# A minibinder against a Novosphingobium sigma factor domain

The target is the RNA polymerase sigma factor 70 region 4 type 2 domain-containing protein from Novosphingobium.

Target sequence: MSRQPSRRALLRAERRGLSRMTPFQREVFLTLRIETVSYAELARHHGVGVGEIETAFTQALLILMRCVREREPWWRRLWPW

Starting binder: SRELRDVLQGIRAALHLIPPGAPKRAANFLRNAAEPVVRLARRLGNPEAERVARQDAERRIRELRRGEATPAEVGDQWVDRVLEAA

Modelled complex:
Amino acid sequence: MSRQPSRRALLRAERRGLSRMTPFQREVFLTLRIETVSYAELARHHGVGVGEIETAFTQALLILMRCVREREPWWRRLWPW
Amino acid sequence: SRELRDVLQGIRAALHLIPPGAPKRAANFLRNAAEPVVRLARRLGNPEAERVARQDAERRIRELRRGEATPAEVGDQWVDRVLEAA
């Protein structure tokens, strides 16, 4: 009853997702995941609006989800396990 | 809403990637990730999902900081609560 991918599978999906993000999306995603910074601070740093940061983060999350979805159905459904 | 579901599943995946020994990172990530979910729920005209996303995130952030839950558990629980409200 393993409906969630393993941590290793999630790490591989993240690696693929990061490679598919624009440089800006990637930087926003990693910074908001790792550092204790606000949307406003990141917006000032990049010289953009807060909405642009939020959009980049949301797009990065969607890219990640697509990579996770691609991996799990393909591996788990196509093979007899 | 498919968009709301997809964003939430991405957040869940990202929380599963945060090690259990990094509660500050998980709490900060959830604080940041809840904002677009709240705004999306508002845009979709779903005040219950908006309220749950905001209020349950505050509770889960406290749980993370107190070591009462792992990032993966919070991801599963918060996402399920928001989807139930939607």

Every structure and binding effect described here is computed, not measured.

## Position 17 and the two binder helices

Step 1 combines Gly10→Leu, Leu17→Tyr and Asn32→Phe. In helix 1, Gly10 grazes target Leu61, Leu64 and Met65, while Leu17 packs against target Leu10, Leu11 and Glu14 and hydrogen-bonds through its backbone to Arg7 and Arg33. Asn32, in helix 2, meets target Leu32 and Tyr39. Together, the changes greatly weaken the predicted interaction. No reliable pose emerges. All three add bulk, so crowding is plausible, and the starting design stays.

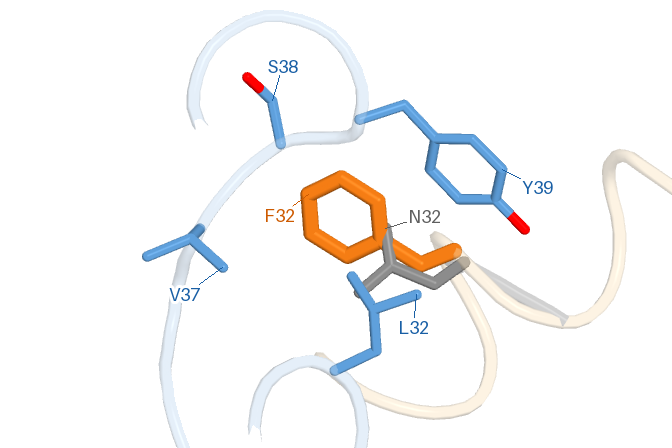
Asn32→Phe laid onto the earlier pose near target Leu32 and Tyr39, with the old side chain gray, the new one orange and target residues blue. Each close-up shows one of several predicted models, with close polar atoms joined by dashes; the discussion ignores those that don't recur across predictions.

Step 2 makes Leu17→Glu, Asn28→Arg and Phe29→Met. In helix 2, Asn28 hydrogen-bonds to the backbone of target Glu35, and Phe29 rests on target Arg33 and Phe57. Relative to the starting design, this variant is predicted to bind far worse. It has no dependable pose. A charge beside the target's leucines and Glu14 could be costly, as could losing the aromatic ring.

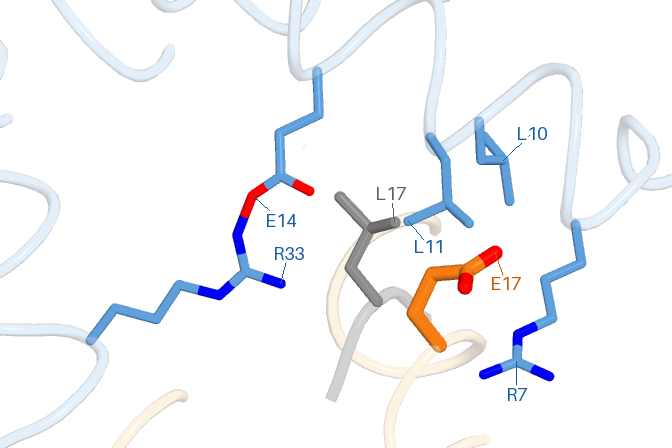
Leu17→Glu with target Arg7, Leu10, Leu11, Glu14 and Arg33.

Step 3 tries Ala14→Asn, Leu17→Asn and Asn28→His, where Ala14, in helix 1, only brushes target Leu64. Predicted binding drops sharply. Again the pose is uncertain. Polar amides may be poor partners for the target's leucines, though the histidine could also contribute.

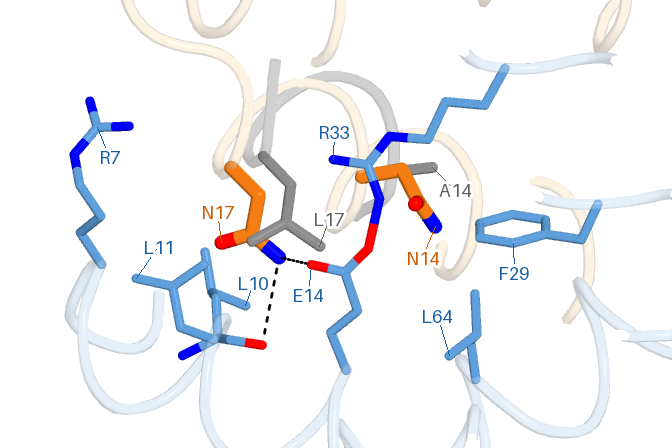
Leu17→Asn and Ala14→Asn near target Leu10, Leu11, Arg33 and Leu64.

Step 4 pairs Gly10→Ala, at the light contact with target Leu61, Leu64 and Met65, with Leu17→Tyr. If these are introduced, binding is expected to weaken greatly. The model cannot place the binder with confidence. Replacement of Leu17 is common to every variant so far, which makes it the main suspect.

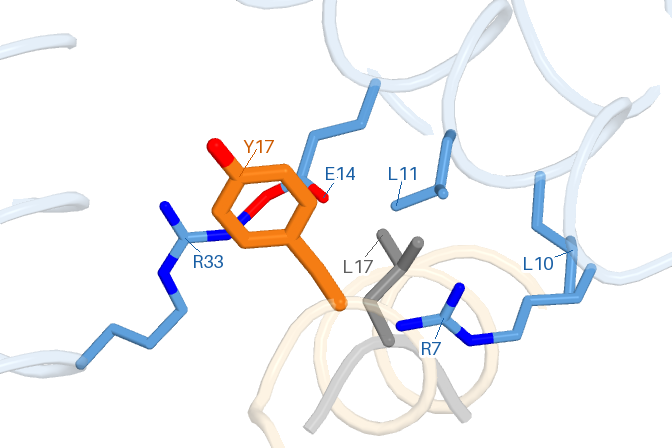
Leu17→Tyr with target Arg7, Leu10, Leu11, Glu14 and Arg33.

## The middle of helix 1

Step 5 makes only Ala13→Ile, where the alanine packs against target Leu64. With this applied, predicted binding is enhanced. Ile13 keeps that contact and reaches target Met65, Val68 and Trp79, while binder Arg5, Gln9 and Arg12 pick up contacts with the target's tryptophan-rich tail. The larger hydrocarbon side chain probably covers nonpolar surface that alanine cannot reach. This becomes the best design so far.

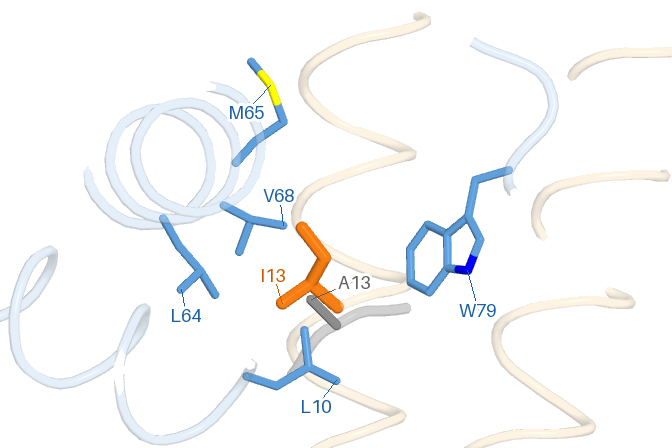
Ala13→Ile among target Leu10, Leu64, Met65, Val68 and Trp79.

Step 6 adds Gly10→Ala, Ala14→Leu and Glu35→Gln. Gly10 and Ala14 make only glancing contacts, and binder Glu35, in helix 2, sits near the like charge of target Glu54. The thing to know about this set is that it strengthens the predicted interaction. Ala10 packs against target Leu61 and Met65, Leu14 against Phe29, Arg33 and Leu64, and Gln35 meets Tyr39 and hydrogen-bonds to Glu54. Binder Ile13 shifts from target Leu64 and Met65 toward Leu10.

Fuller packing, a steadier helix and relief of repulsion could each help. All three changes are carried forward, and Ala10's presence here points further to Tyr17 as the trouble in step 4.

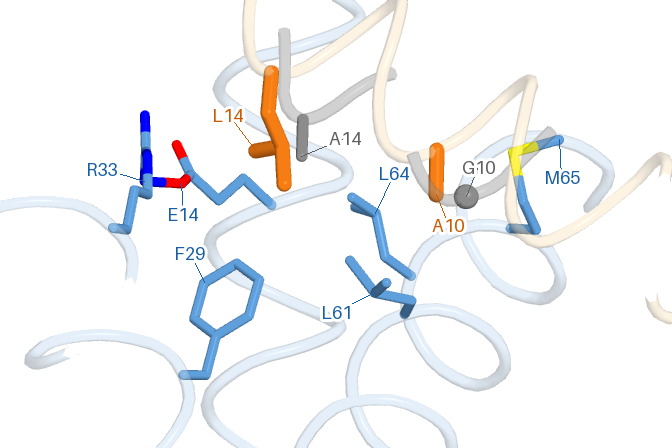
Ala14→Leu and Gly10→Ala against target Phe29, Arg33, Leu61, Leu64 and Met65.

## Helix 2 and its surroundings

Step 7 combines Leu17→Asn, Gln35→Asn and Arg39→Leu. Leu17 now lies against target Arg7 and Leu11, Gln35 hydrogen-bonds to target Glu54, and Arg39, in helix 2, forms a salt bridge with that glutamate. Relative to the best design so far, the variant is predicted to bind worse. Asn17 stops packing against Arg7, Asn35 keeps its hydrogen bond, and Leu39 cannot form the salt bridge. Binder Phe29 and Asn32 also lose packing. Thinner packing may explain the decline, and the changes are dropped.

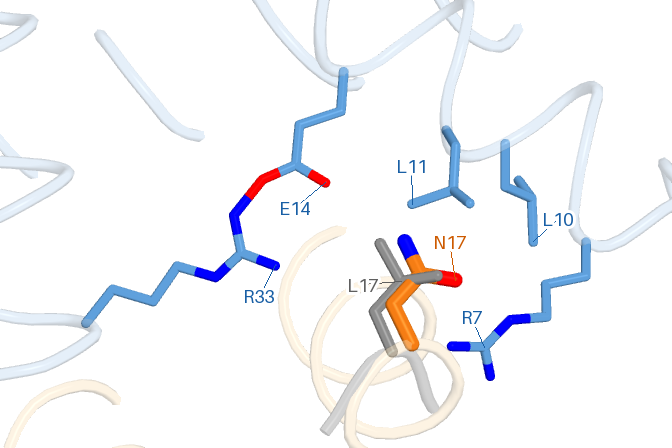
Leu17→Asn with target Arg7, Leu10, Leu11, Glu14 and Arg33.

Step 8 makes Lys24→Arg, Arg31→Tyr and Ala33→Gly in helix 2. Lys24 has no lasting target contact, while Arg31 skims target Thr36 and Ala33 skims Phe57. Predicted binding stays about where it was. The new residues scarcely engage the target, so these positions seem peripheral, although binder Asn32 and Gln35 each lose a hydrogen bond. Nothing is kept.

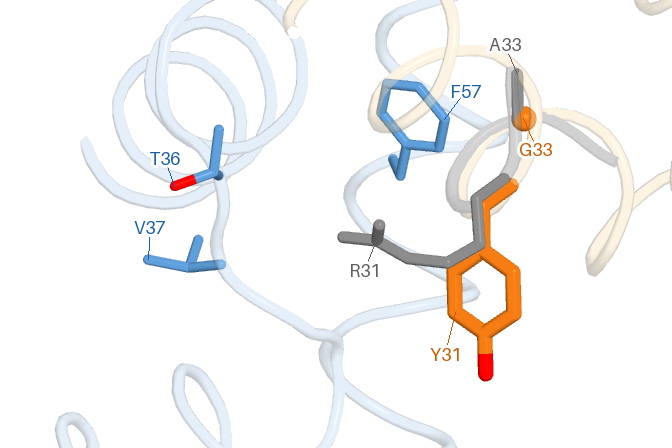
Ala33→Gly and Arg31→Tyr near target Thr36, Val37 and Phe57.

## Along helix 1 and into the loop

Step 9 pairs Glu3→Met with Ile18→Thr. Glu3 leans on target Leu62, and Ile18, in the loop after helix 1, makes no consistent target contact. With both introduced, binding is predicted to improve. Met3 keeps the Leu62 contact, while Thr18 and the backbone of binder Leu14 gain hydrogen bonds to target Arg33. Anchoring that arginine may help, as may removing a charge beside a leucine. Both changes join the best design so far.

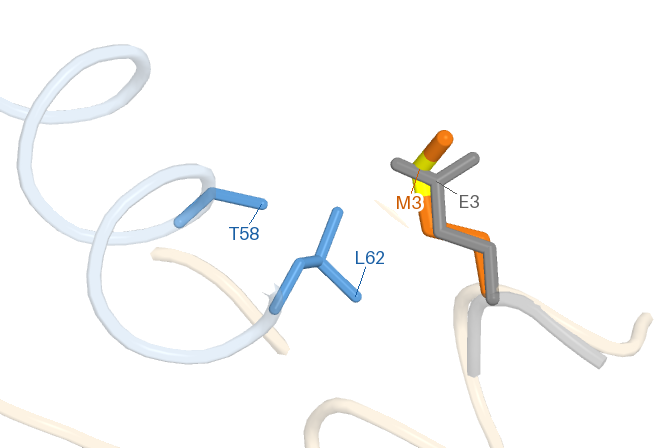
Glu3→Met beside target Thr58 and Leu62.

Step 10 makes only Ala10→Leu, where the alanine nestles against target Leu61 and Met65. With this applied, predicted binding is greatly reduced. Leu10 adds contact with target Leu64, but binder Met3 and Val7 lose Leu62, and Gln9 loses Met65. The leucine appears to wedge the helix away from the target, so a local gain costs packing nearby. Ala10 stays.

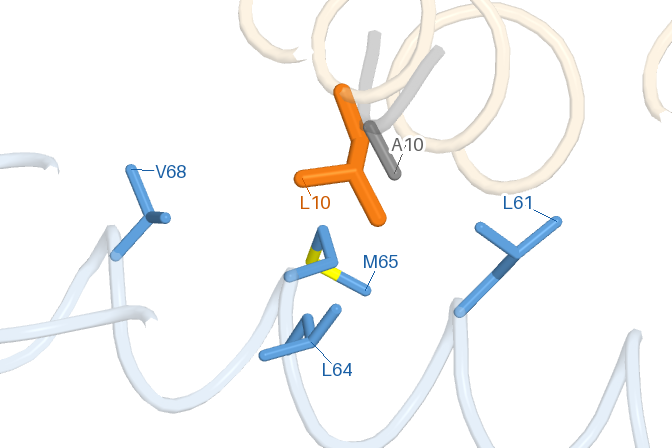
Ala10→Leu among target Leu61, Leu64, Met65 and Val68.

Step 11 tests Met3→Asn at the contact with target Leu62. This change leaves the predicted interaction essentially alone. Asn3 still touches Leu62, so the position apparently needs no hydrophobic side chain. That hints that step 9 owed more to Thr18, or to removing the glutamate, than to methionine itself. Met3 is retained.

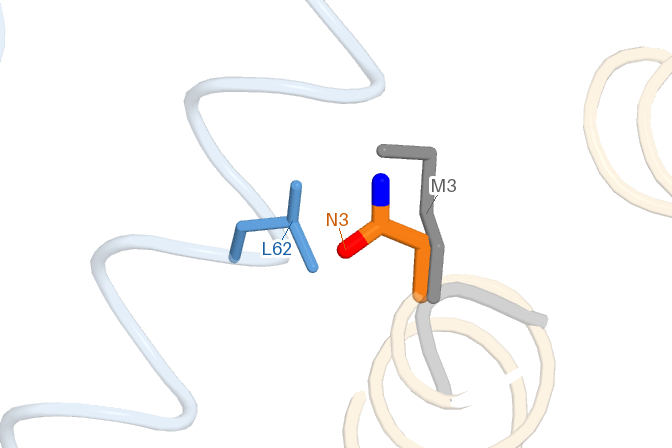
Met3→Asn beside target Leu62.

## The Glu54 edge and the helix 1 face

Step 12 makes Arg39→Thr. The arginine forms a salt bridge with target Glu54 and hydrogen-bonds to the backbone of Gly51. Relative to the best design so far, this variant is expected to bind about the same. Thr39 offers a hydrogen bond to Glu54 instead. The salt bridge may be worth little because water competes for charges at an interface's edge. Arg39 remains.

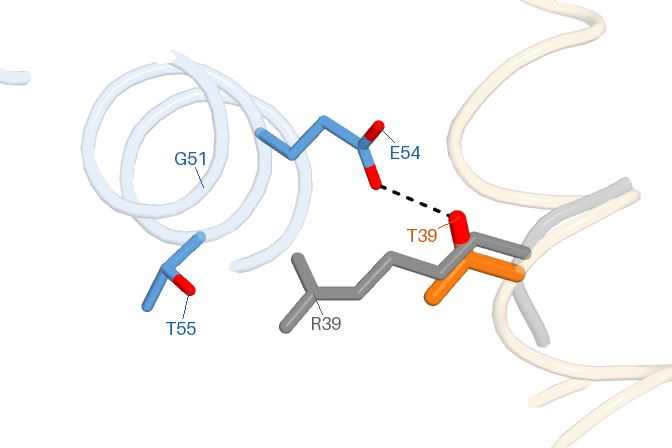
Arg39→Thr near target Gly51, Glu54 and Thr55.

Step 13 combines Ala10→Gly and Leu17→Met. Ala10 packs against target Leu61 and Met65, and Leu17 against target Arg7, Leu10 and Leu11. Predicted binding goes down. Gly10 makes only faint contact. Met17 still reaches the target leucines, but binder Leu14 and Thr18 lose their hydrogen bonds to Arg33, and His16 loses its bond to Arg7. Either more flexible residue could loosen the helix's seating, and neither is kept.

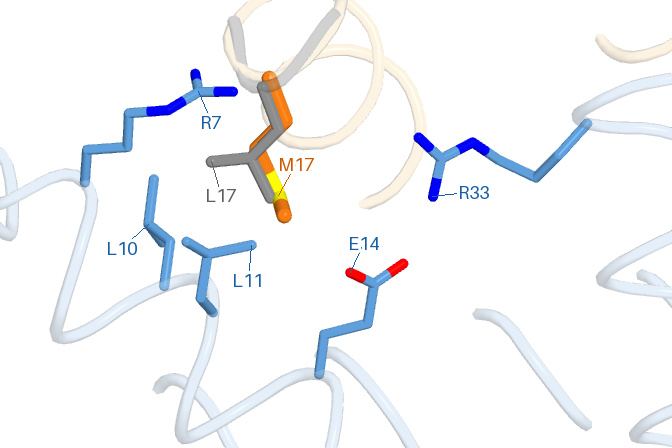
Leu17→Met with target Arg7, Leu10, Leu11, Glu14 and Arg33.

Step 14 makes Gln35→Glu, undoing an earlier change where the glutamine touches target Tyr39 and hydrogen-bonds to Glu54. With the glutamate restored, binding is expected to stay about the same. Glu35 keeps Tyr39 and lets go of Glu54. This suggests that the gain in step 6 came mainly from Ala10, Leu14 or both. Gln35 stays.

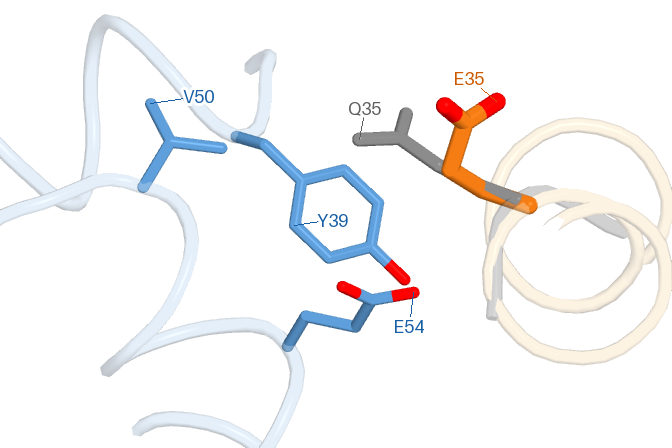
Gln35→Glu near target Tyr39, Val50 and Glu54.

Step 15 tries Arg39→Gly, removing the side chain that reaches target Gly51 and Glu54. With this applied, predicted binding is maintained. Gly39 has no stable target contact, so position 39 appears dispensable and is an unlikely cause of the decline in step 7. The best design so far is unchanged.

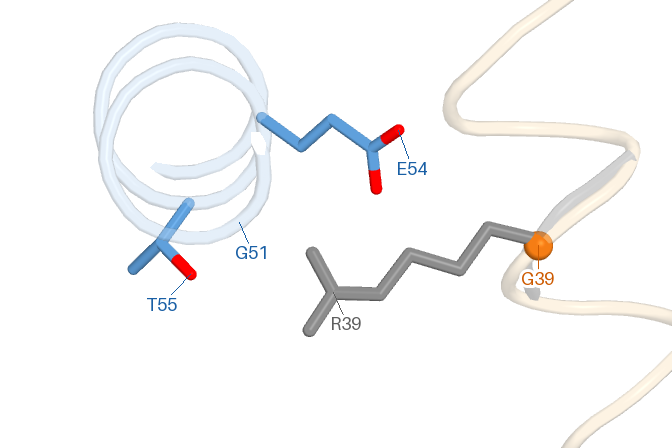
Arg39→Gly near target Gly51, Glu54 and Thr55.

Step 16 combines Met3→Val, Leu17→Gln and Ala33→Val. The old residues touch target Leu62, the patch around target Arg7 and Leu11, and, lightly, target Phe57, respectively. This set greatly weakens the predicted interaction. Val3 keeps Leu62 and Val33 packs against Phe57, but Gln17 hardly engages its patch, and hydrogen bonds to target Arg7 and Arg33 disappear. Losing Leu17 is the likeliest cause, though crowding by Val33 is also possible. The changes are dropped.

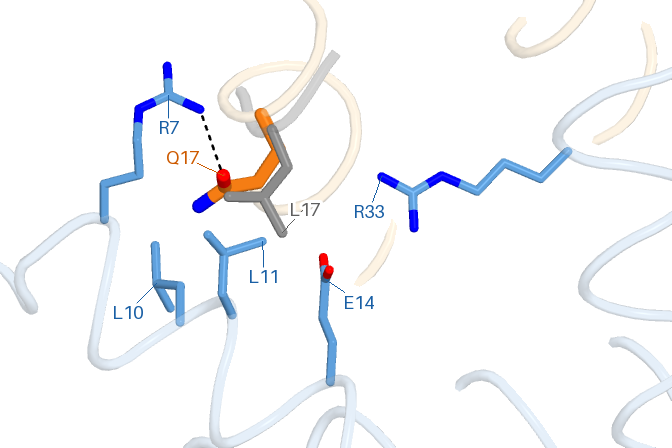
Leu17→Gln with target Arg7, Leu10, Leu11, Glu14 and Arg33.

## What this target wants from a binder

The best design overall comes from step 9 and carries Glu3→Met, Gly10→Ala, Ala13→Ile, Ala14→Leu, Ile18→Thr and Glu35→Gln. It is predicted to bind far better than the starting design, with a confidently modelled interface.

Final binder: SRMLRDVLQAIRILLHLTPPGAPKRAANFLRNAAQPVVRLARRLGNPEAERVARQDAERRIRELRRGEATPAEVGDQWVDRVLEAA

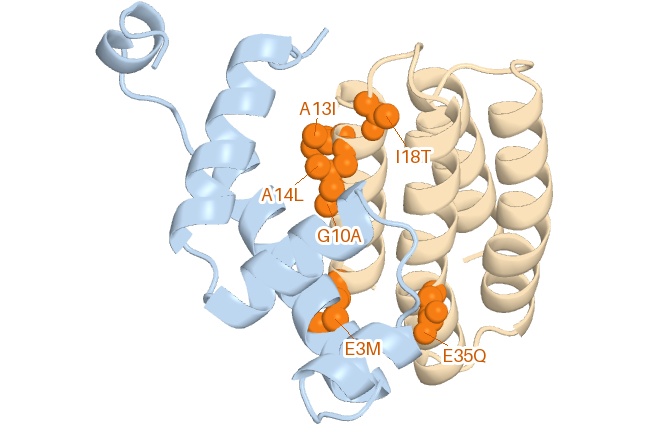
The whole final complex, with the target pale blue, the binder pale orange and side chains that differ from the start as orange spheres.

The predictions favor a nonpolar face on helix 1, sized to the target. Position 10 suits a small alanine against target Leu61 and Met65. Position 13 benefits from isoleucine, which reaches target Leu10, Met65 and Val68. Leucine at 14, against target Phe29, Arg33 and Leu64, and threonine at 18, hydrogen-bonded to Arg33, belong to improved designs, though neither is tested alone. Leucine looks best at 17, against target Arg7, Leu10 and Leu11: every variant replacing it fares worse in the predictions, albeit always alongside other changes.

In helix 2, binder Phe29 covers target Arg33 and Phe57, and Asn32 meets target Leu32 and Tyr39. Both seem worth keeping, on limited evidence. Positions 3, 35 and 39 tolerate the single changes tried, so pairing with target Glu54 appears to offer little. Above all, the predictions argue against bulk at position 10, against polar, charged or aromatic replacements for Leu17, and against changes that disturb the hydrogen bonds to target Arg7 and Arg33.